# Side-chain choices in a minibinder for TsaE

A tyrosine on a target loop, with an arginine next in the chain, offers a binder both an aromatic ring to lean on and a hydroxyl for hydrogen bonding. It belongs to TsaE from Thiomicrorhabdus, the ATPase subunit of the tRNA threonylcarbamoyltransferase complex.

Target sequence: MFQLCTEIELLDESESIDFAGFIAGLVDEMNGFEKGMIFYLYGDLGAGKSFFSRAFVQYYIPGQKVKSPTYTIVESYNFSTNTIHHLDLYRLCDPEELEYLAVRDLLKENFVALIEWPQKGAPILPPADVEFEFVYAPQGRIVKIKSISEKGKSLVEKIMLKTQ

Starting binder, with 91 residues and three helices: MDERIKKAFFEVLDALVKSLSKDLDADEELVRKILLEFFAENYDELLEKLEEYIEEFEDEEDIDYIDFFAEFYFEHSDEVIRRVREEKERQ

Here is the predicted structure of the unmutated complex.
Amino acid sequence: MFQLCTEIELLDESESIDFAGFIAGLVDEMNGFEKGMIFYLYGDLGAGKSFFSRAFVQYYIPGQKVKSPTYTIVESYNFSTNTIHHLDLYRLCDPEELEYLAVRDLLKENFVALIEWPQKGAPILPPADVEFEFVYAPQGRIVKIKSISEKGKSLVEKIMLKTQ
Amino acid sequence: MDERIKKAFFEVLDALVKSLSKDLDADEELVRKILLEFFAENYDELLEKLEEYIEEFEDEEDIDYIDFFAEFYFEHSDEVIRRVREEKERQ
Repeated sequence: MFQLCTEIELLDESESIDFAGFIAGLVDEMNGFEKGMIFYLYGDLGAGKSFFSRAFVQYYIPGQKVKSPTYTIVESYNFSTNTIHHLDLYRLCDPEELEYLAVRDLLKENFVALIEWPQKGAPILPPADVEFEFVYAPQGRIVKIKSISEKGKSLVEKIMLKTQ
Repeated sequence: MDERIKKAFFEVLDALVKSLSKDLDADEELVRKILLEFFAENYDELLEKLEEYIEEFEDEEDIDYIDFFAEFYFEHSDEVIRRVREEKERQ
């Protein structure tokens, strides 16, 4: 499969919030929740992964308190017929713990999954549709976006059309 | 500051030093100095927000101090990045 890649500069917190809403809006346009969509979130501590996750959830559920589920591994947020699953694998010791948590049963329909530190869950995690990588830059941050699946390619194409 | 909080702070500090030094092509010693100055300058806000963050948890064992420090940094990161860039250019 041919992967699409793009980058977006995020100069401050306001632009990071706008970016989360921009992605959420595109997910809505393509009915991305229906069959599920999996986002892998890469980046160092403090690079913006948890900020993106919080802003994405709050786009759908304004005022929802969101904190990284580092110790609980999974926190789920329900709205309408959809669910956002927020996973943080930073402290995952053994990928087999994901089998015990029945993560695959969570990721069937009407969801978006936001997975921080996804490399910790290999090879048990289902593959991503899109990968986001948050990195520092001289004037702020850059989010690098890469499609993995055909559904992910559709999202990245929409991103590129609206930002280029 | 209890031992878990201190350990989390230094874990985040070390991670930030490595990532900022790499991504901004700056000396780790310079980045560490700037980060320490940043946390010291914002210590009162840090304590206030830490107390608020702790209150959001029902169980003390679930408090994620690493997440707290990383998010606190992120919310001020534009200033830190600017200082690193400016000091790097002076060198």

All structures and outcomes here come from computer prediction, with nothing measured at the bench.

That tyrosine is target Y90. Binder helix 1 runs from it past target L45 and D44 to target Y136, while helix 3 lies along target G46 to R54 and reaches target R141. Target residues are always labelled as such, and unlabelled residues belong to the binder. Each variant is compared with the current lead, initially the starting design.

## 1. S19->G and D62->E

This variant's predicted engagement with the target intensifies. In helix 1, S19 rests against target D44, which glycine only grazes. In the loop before helix 3, the longer E62 settles against target Y71, which aspartate hardly reaches. Either the extra room or the extra reach could help, and both replacements enter the current lead.

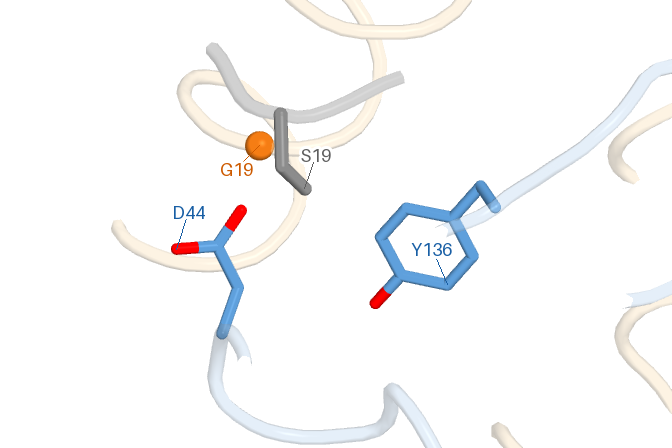
S19->G beside target D44 and Y136, with the old side chain in gray, the new in orange and target residues in blue. Only one of the repeated predictions is pictured each time, with dashes for its possible hydrogen bonds; the description keeps to bonds found in a majority of the models.

## 2. K22->R and D67->L

Applied to the current lead, this pair is predicted to disfavor binding. R22 in helix 1 preserves the salt bridge to target D44. In helix 3, leucine cannot reproduce the hydrogen bond from D67 to the backbone of target S68, and the nearby loop loses contacts too. That polar loss is the likelier cause, and the lead stays unchanged.

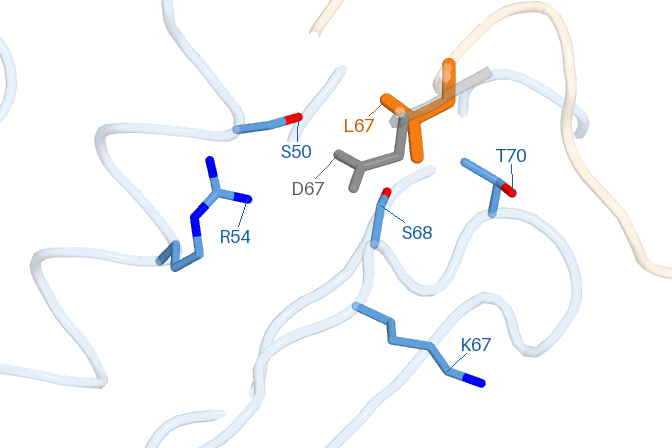
D67->L with target S50, R54, K67, S68 and T70.

## 3. Y53->E and D64->M

The prediction makes this pair a loser for binding, so it is dropped. E53 in helix 2 gains a salt bridge to target K67, which tyrosine only brushes. Methionine in the loop still touches target T70 and Y71 but gives up the hydrogen bonds from D64 to target T70, a cost that may outweigh the new bridge.

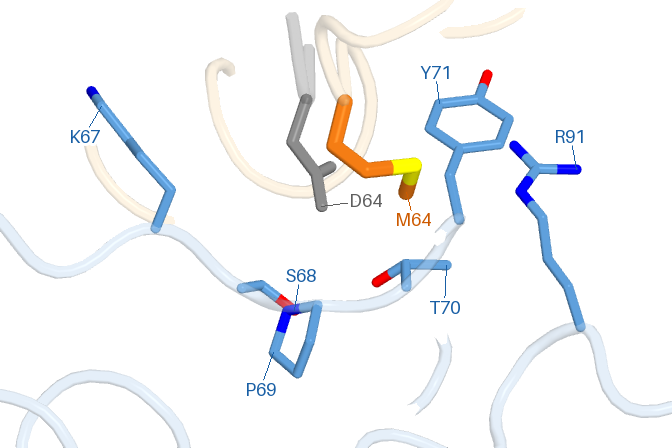
D64->M with target K67 through Y71 and R91.

## 4. E11->Q

What this replacement produces is much weaker predicted binding, and it is discarded. E11 in helix 1 lies against target Y90 and hydrogen-bonds to it, whereas the glutamine variant cannot be placed reliably. Since glutamine has nearly the same shape, the negative charge probably matters, perhaps because target R91 is close.

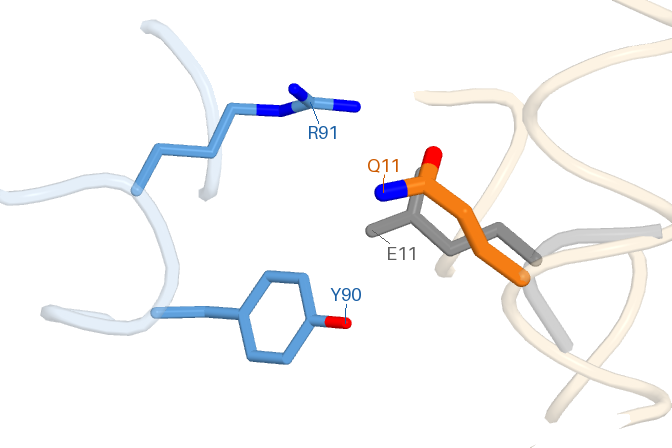
E11->Q beside target Y90 and R91.

## 5. K22->R, I66->V and E75->L

Modelled engagement with the target strengthens, and all three replacements are carried forward. R22 keeps the bridge to target D44. In helix 3, V66 adds target Y90 to the existing contact with target L45. L75 removes a negative charge near target E13 and leans on target F51. Trading repulsion for nonpolar contact is plausibly useful, although the three effects cannot be separated.

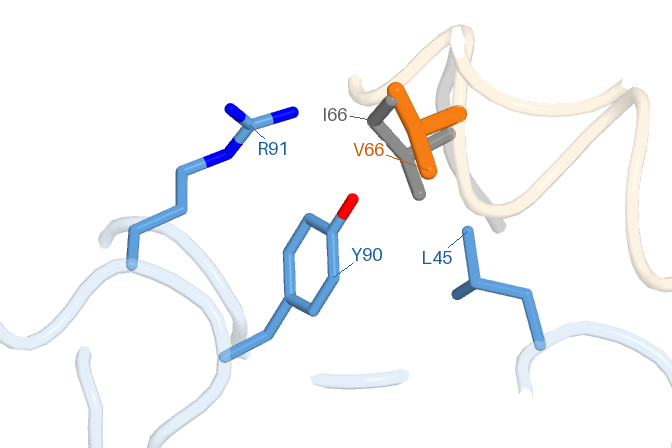
I66->V among target L45, Y90 and R91.

## 6. D64->F and A70->K

In the current lead, these replacements are computed to disfavor binding strongly, and neither is kept. No dependable complex emerges, so only the old contacts offer clues. Phenylalanine cannot supply the hydrogen bond from D64 to target T70 or its salt bridge to target R91. Lysine may also crowd the spot where A70 of helix 3 approaches target G46.

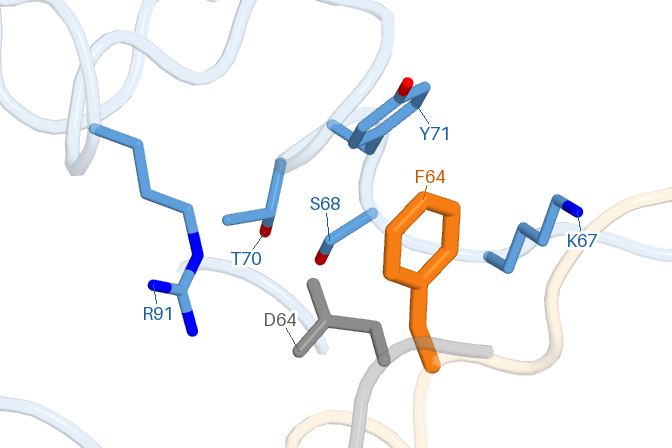
D64->F with target K67, S68, T70, Y71 and R91.

## 7. E11->R and F57->Y

This pair is a predicted loser by a wide margin, and the lead stands. Either aromatic ring at position 57 in helix 2 rests on target K67. R11, however, exchanges the hydrogen bond to target Y90 for a positive charge near target R91. As with E11->Q, the result suggests a need for an acid here.

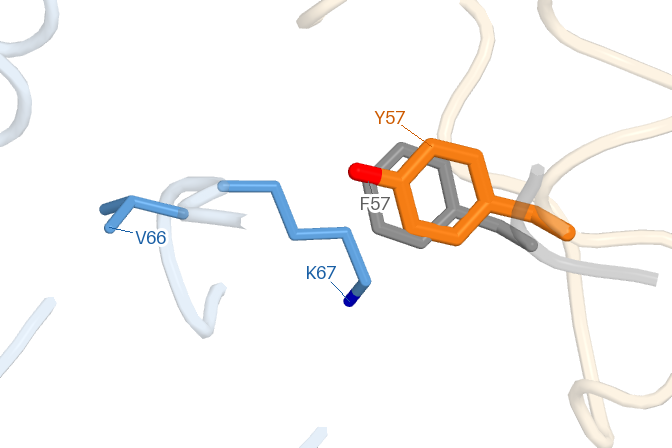
F57->Y beside target V66 and K67.

## 8. A70->S and L75->I

The result is essentially unaltered predicted binding. S70, like alanine, only skims the target, while I75 contacts target E13 in place of target F51. Both helix 3 positions seem to tolerate these modest changes, but the current lead retains A70 and L75.

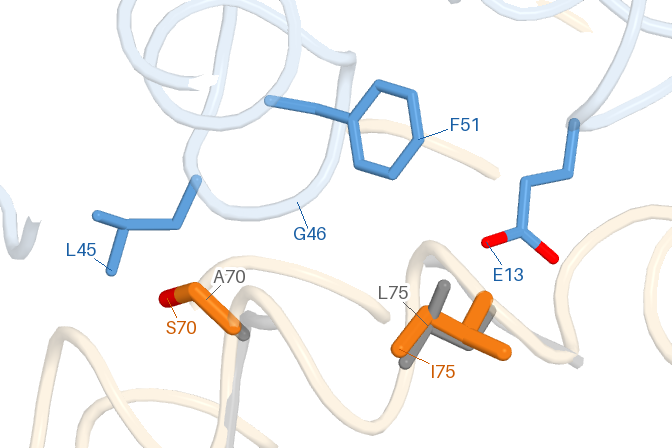
L75->I and A70->S with target E13, L45, G46 and F51.

## 9. A15->S and R85->M

Engagement is expected to intensify, making this variant the current lead. S15 in helix 1 sits against target L45 just as alanine does. In helix 3, the hydrogen bond from R85 to the backbone of target P138 gives way to methionine resting on that proline. A nonpolar partner may suit the ring, though neither replacement is tested alone.

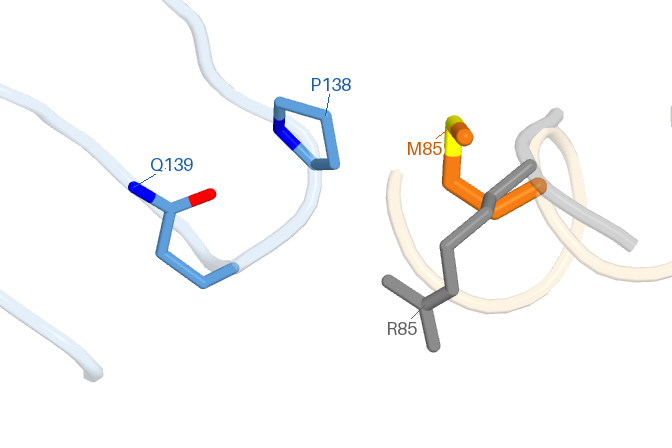
R85->M beside target P138 and Q139.

## 10. D2->S and I81->S

Added to the current lead, this pair favors binding in the model, and both are kept. Position 2, near the chain's start, has no lasting target contact in either form. In helix 3, I81 touches target P138 and G140, while serine keeps the proline contact and hydrogen-bonds to the backbone of target A137. A small hydroxyl plausibly suits this accessible backbone.

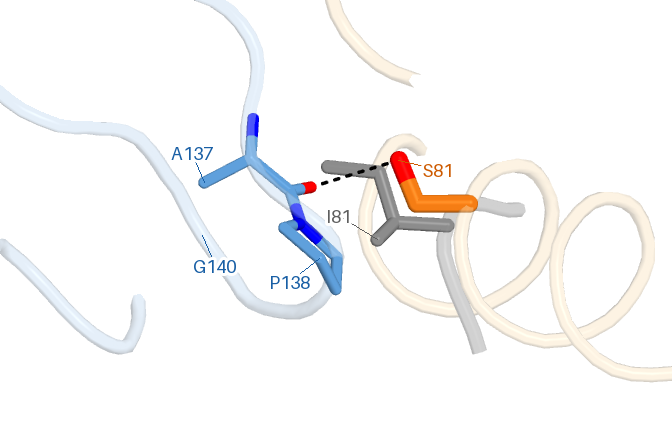
I81->S with target A137, P138 and G140.

## 11. D23->V, E60->D and V66->A

The computation marks this trio as a heavy loser, and it is set aside. Valine in helix 1 lacks the hydrogen bond from D23 to the backbone of target Y136. The shorter D60 in the loop loses target K67, and A66 loses target Y90. The binder also shifts, breaking the hydrogen bond between E11 and target Y90, so blame cannot be assigned to one replacement.

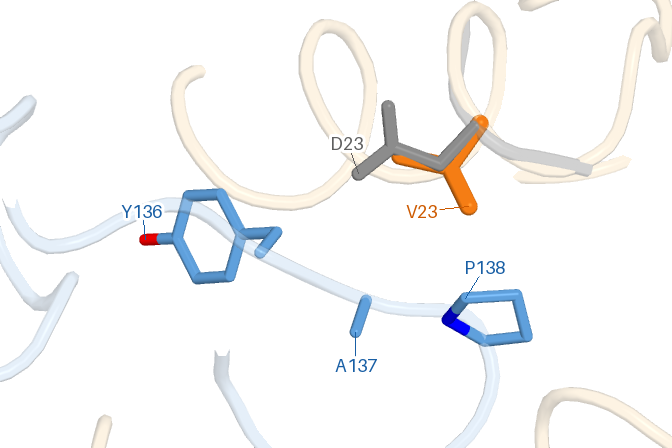
D23->V with target Y136, A137 and P138, the old binder superimposed on the new pose.

## 12. L24->Y and R82->N

What this pair produces is weaker modelled binding, leaving the lead unchanged. Position 82 in helix 3 remains marginal to target P138. In helix 1, L24 nestles against target A137 and P138. Tyrosine adds a hydrogen bond to the backbone there, but neighboring D23 loses its hold on target V135 and Y136. The larger ring may displace its neighbor.

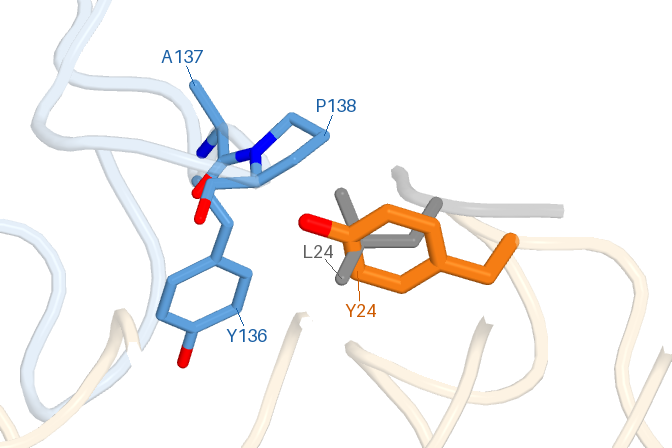
L24->Y beside target Y136, A137 and P138.

## 13. G19->R, A70->V and E71->R

Predicted engagement fades sharply, and the variant is dropped. It has no trustworthy bound arrangement to inspect. In the lead, G19 lies near target D44 and Y136, A70 touches target L45, and E71 of helix 3 forms a salt bridge with target R54. Crowding at the small positions and repulsion from the reversed charge are both possible causes.

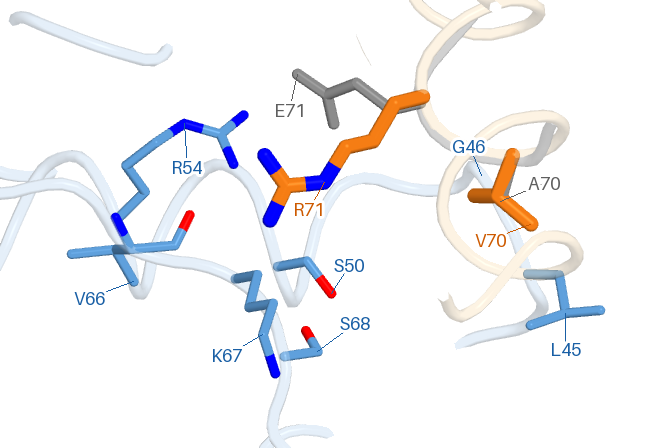
E71->R and A70->V near target L45, G46, S50 and R54, the variant superimposed on the earlier design's pose.

## 14. D64->A, E71->G and F74->Y

Together these replacements are predicted to disfavor binding, and none is retained. In helix 3, Y74 keeps most of phenylalanine's contacts, including target F51 and R141, and adds a hydrogen bond to target S16. Removing the two acids, however, sacrifices the bridges to target R91 and R54 and the bond from D64 to target T70. Those losses could mask any benefit of tyrosine.

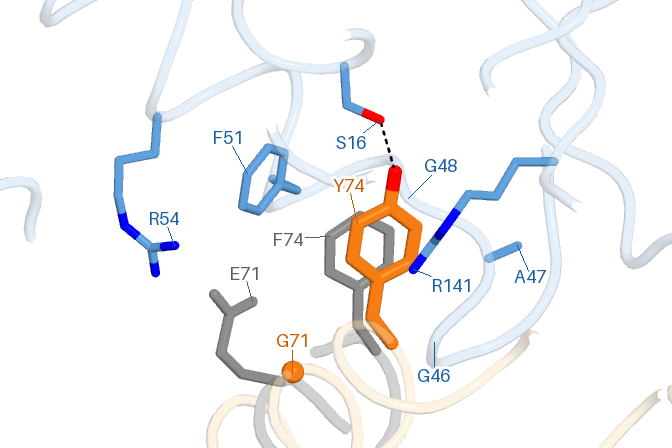
F74->Y and E71->G with target S16, G46 to G48, F51, R54 and R141.

## 15. G19->K and D64->E

The model rates this pair a severe loser, so the lead holds. K19 gains a salt bridge to target D44, and E64 keeps the one to target R91. Yet the longer acid loses the hydrogen bond to target T70, while S15 and L16 lose contact with target L45 and Y136. Matching charges apparently cannot make up for a disturbed fit.

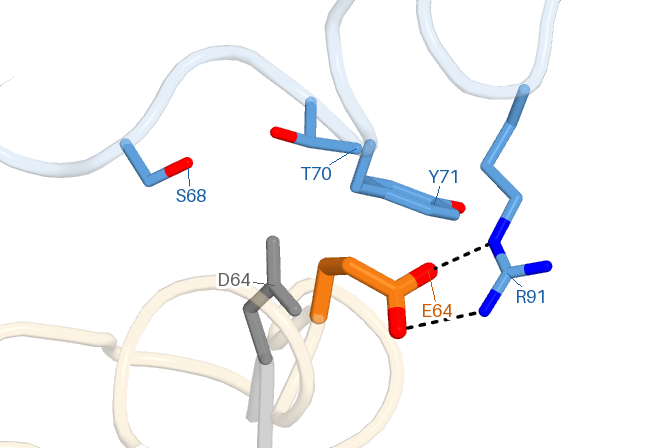
D64->E among target S68, T70, Y71 and R91.

## 16. L24->F

This single replacement yields weaker computed binding, and leucine stays. Phenylalanine adds target Y136 to leucine's contacts, but D23 again loses its hydrogen bond to that residue's backbone, and M85 leaves target P138. The parallel with L24->Y suggests that an aromatic ring is too bulky here.

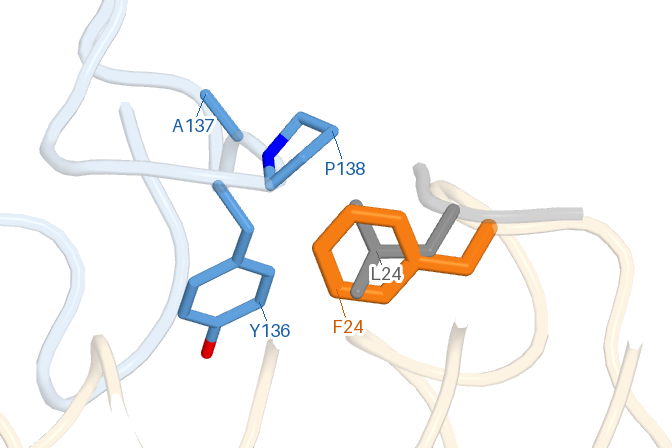
L24->F with target Y136, A137 and P138.

## 17. D78->N

The variant's predicted engagement grows stronger, and it becomes the current lead. D78 in helix 3 hydrogen-bonds to the backbone of target G140. Asparagine keeps that bond and adds one to the backbone of target L11. An amide can donate as well as accept hydrogen bonds, which probably explains the gain, though shedding charge near target D12 and E13 may also help.

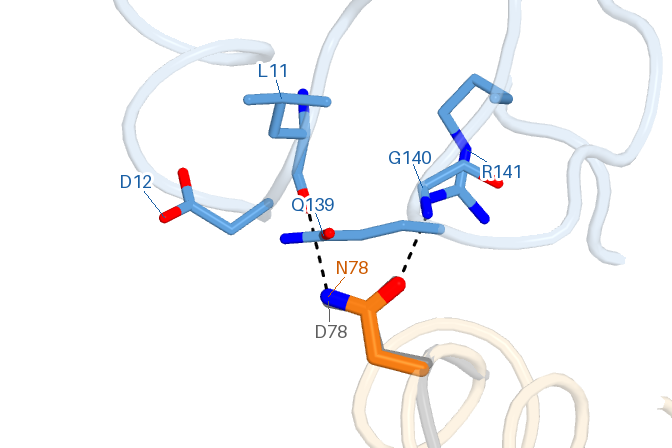
D78->N among target L11, D12, Q139, G140 and R141.

## 18. R22->E and V66->I

Applied to the current lead, this pair is expected to disfavor binding, and it is not adopted. E22 forfeits arginine's salt bridge to target D44. I66 still touches target L45 but loses target Y90, and D64 loses its bridge to target R91. Either replacement could contribute.

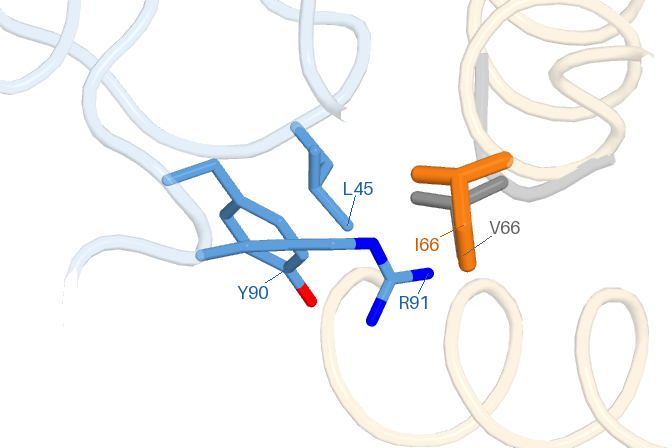
V66->I with target L45, Y90 and R91.

## The resulting design

Variant 17 is the best overall, with a confidently modelled interface and far better predicted binding than the start. It carries D2->S, A15->S, S19->G, K22->R, D62->E, I66->V, E75->L, D78->N, I81->S and R85->M.

Final sequence: MSERIKKAFFEVLDSLVKGLSRDLDADEELVRKILLEFFAENYDELLEKLEEYIEEFEDEEEIDYVDFFAEFYFLHSNEVSRRVMEEKERQ

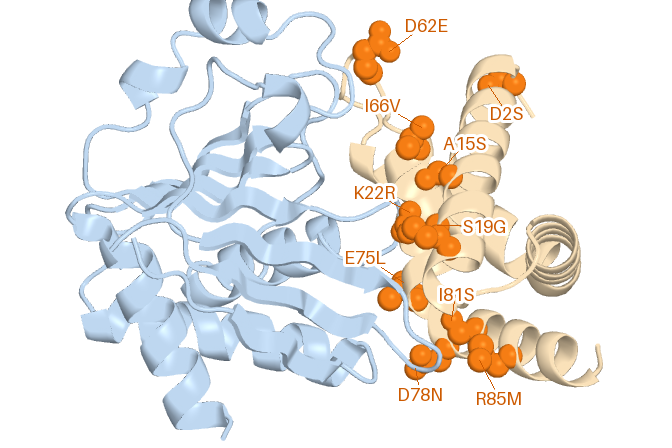
The final complex, with the target pale blue, the binder pale orange and side chains that differ from the start as orange spheres.

## What TsaE wants from a binder

The clearest predicted preferences come from single replacements: glutamate at 11 beside target Y90, leucine rather than an aromatic ring at 24 against target A137 and P138, and asparagine at 78 between the backbones of target L11 and G140.

Less directly, the predictions favor aspartate at 64 for target T70 and R91, an acid at 71 for target R54, and a base at 22 for target D44. Nonpolar contact comes from V66, Y73, F74 and M85, while D23 and S81 bond to the target's backbone.

The modelled results argue against removing the acids at 11, 64 and 71, or putting large side chains at 19 and 70. They also counsel checking the neighbors of every replacement, since a new salt bridge or hydrogen bond can accompany weaker predicted binding when established contacts are lost.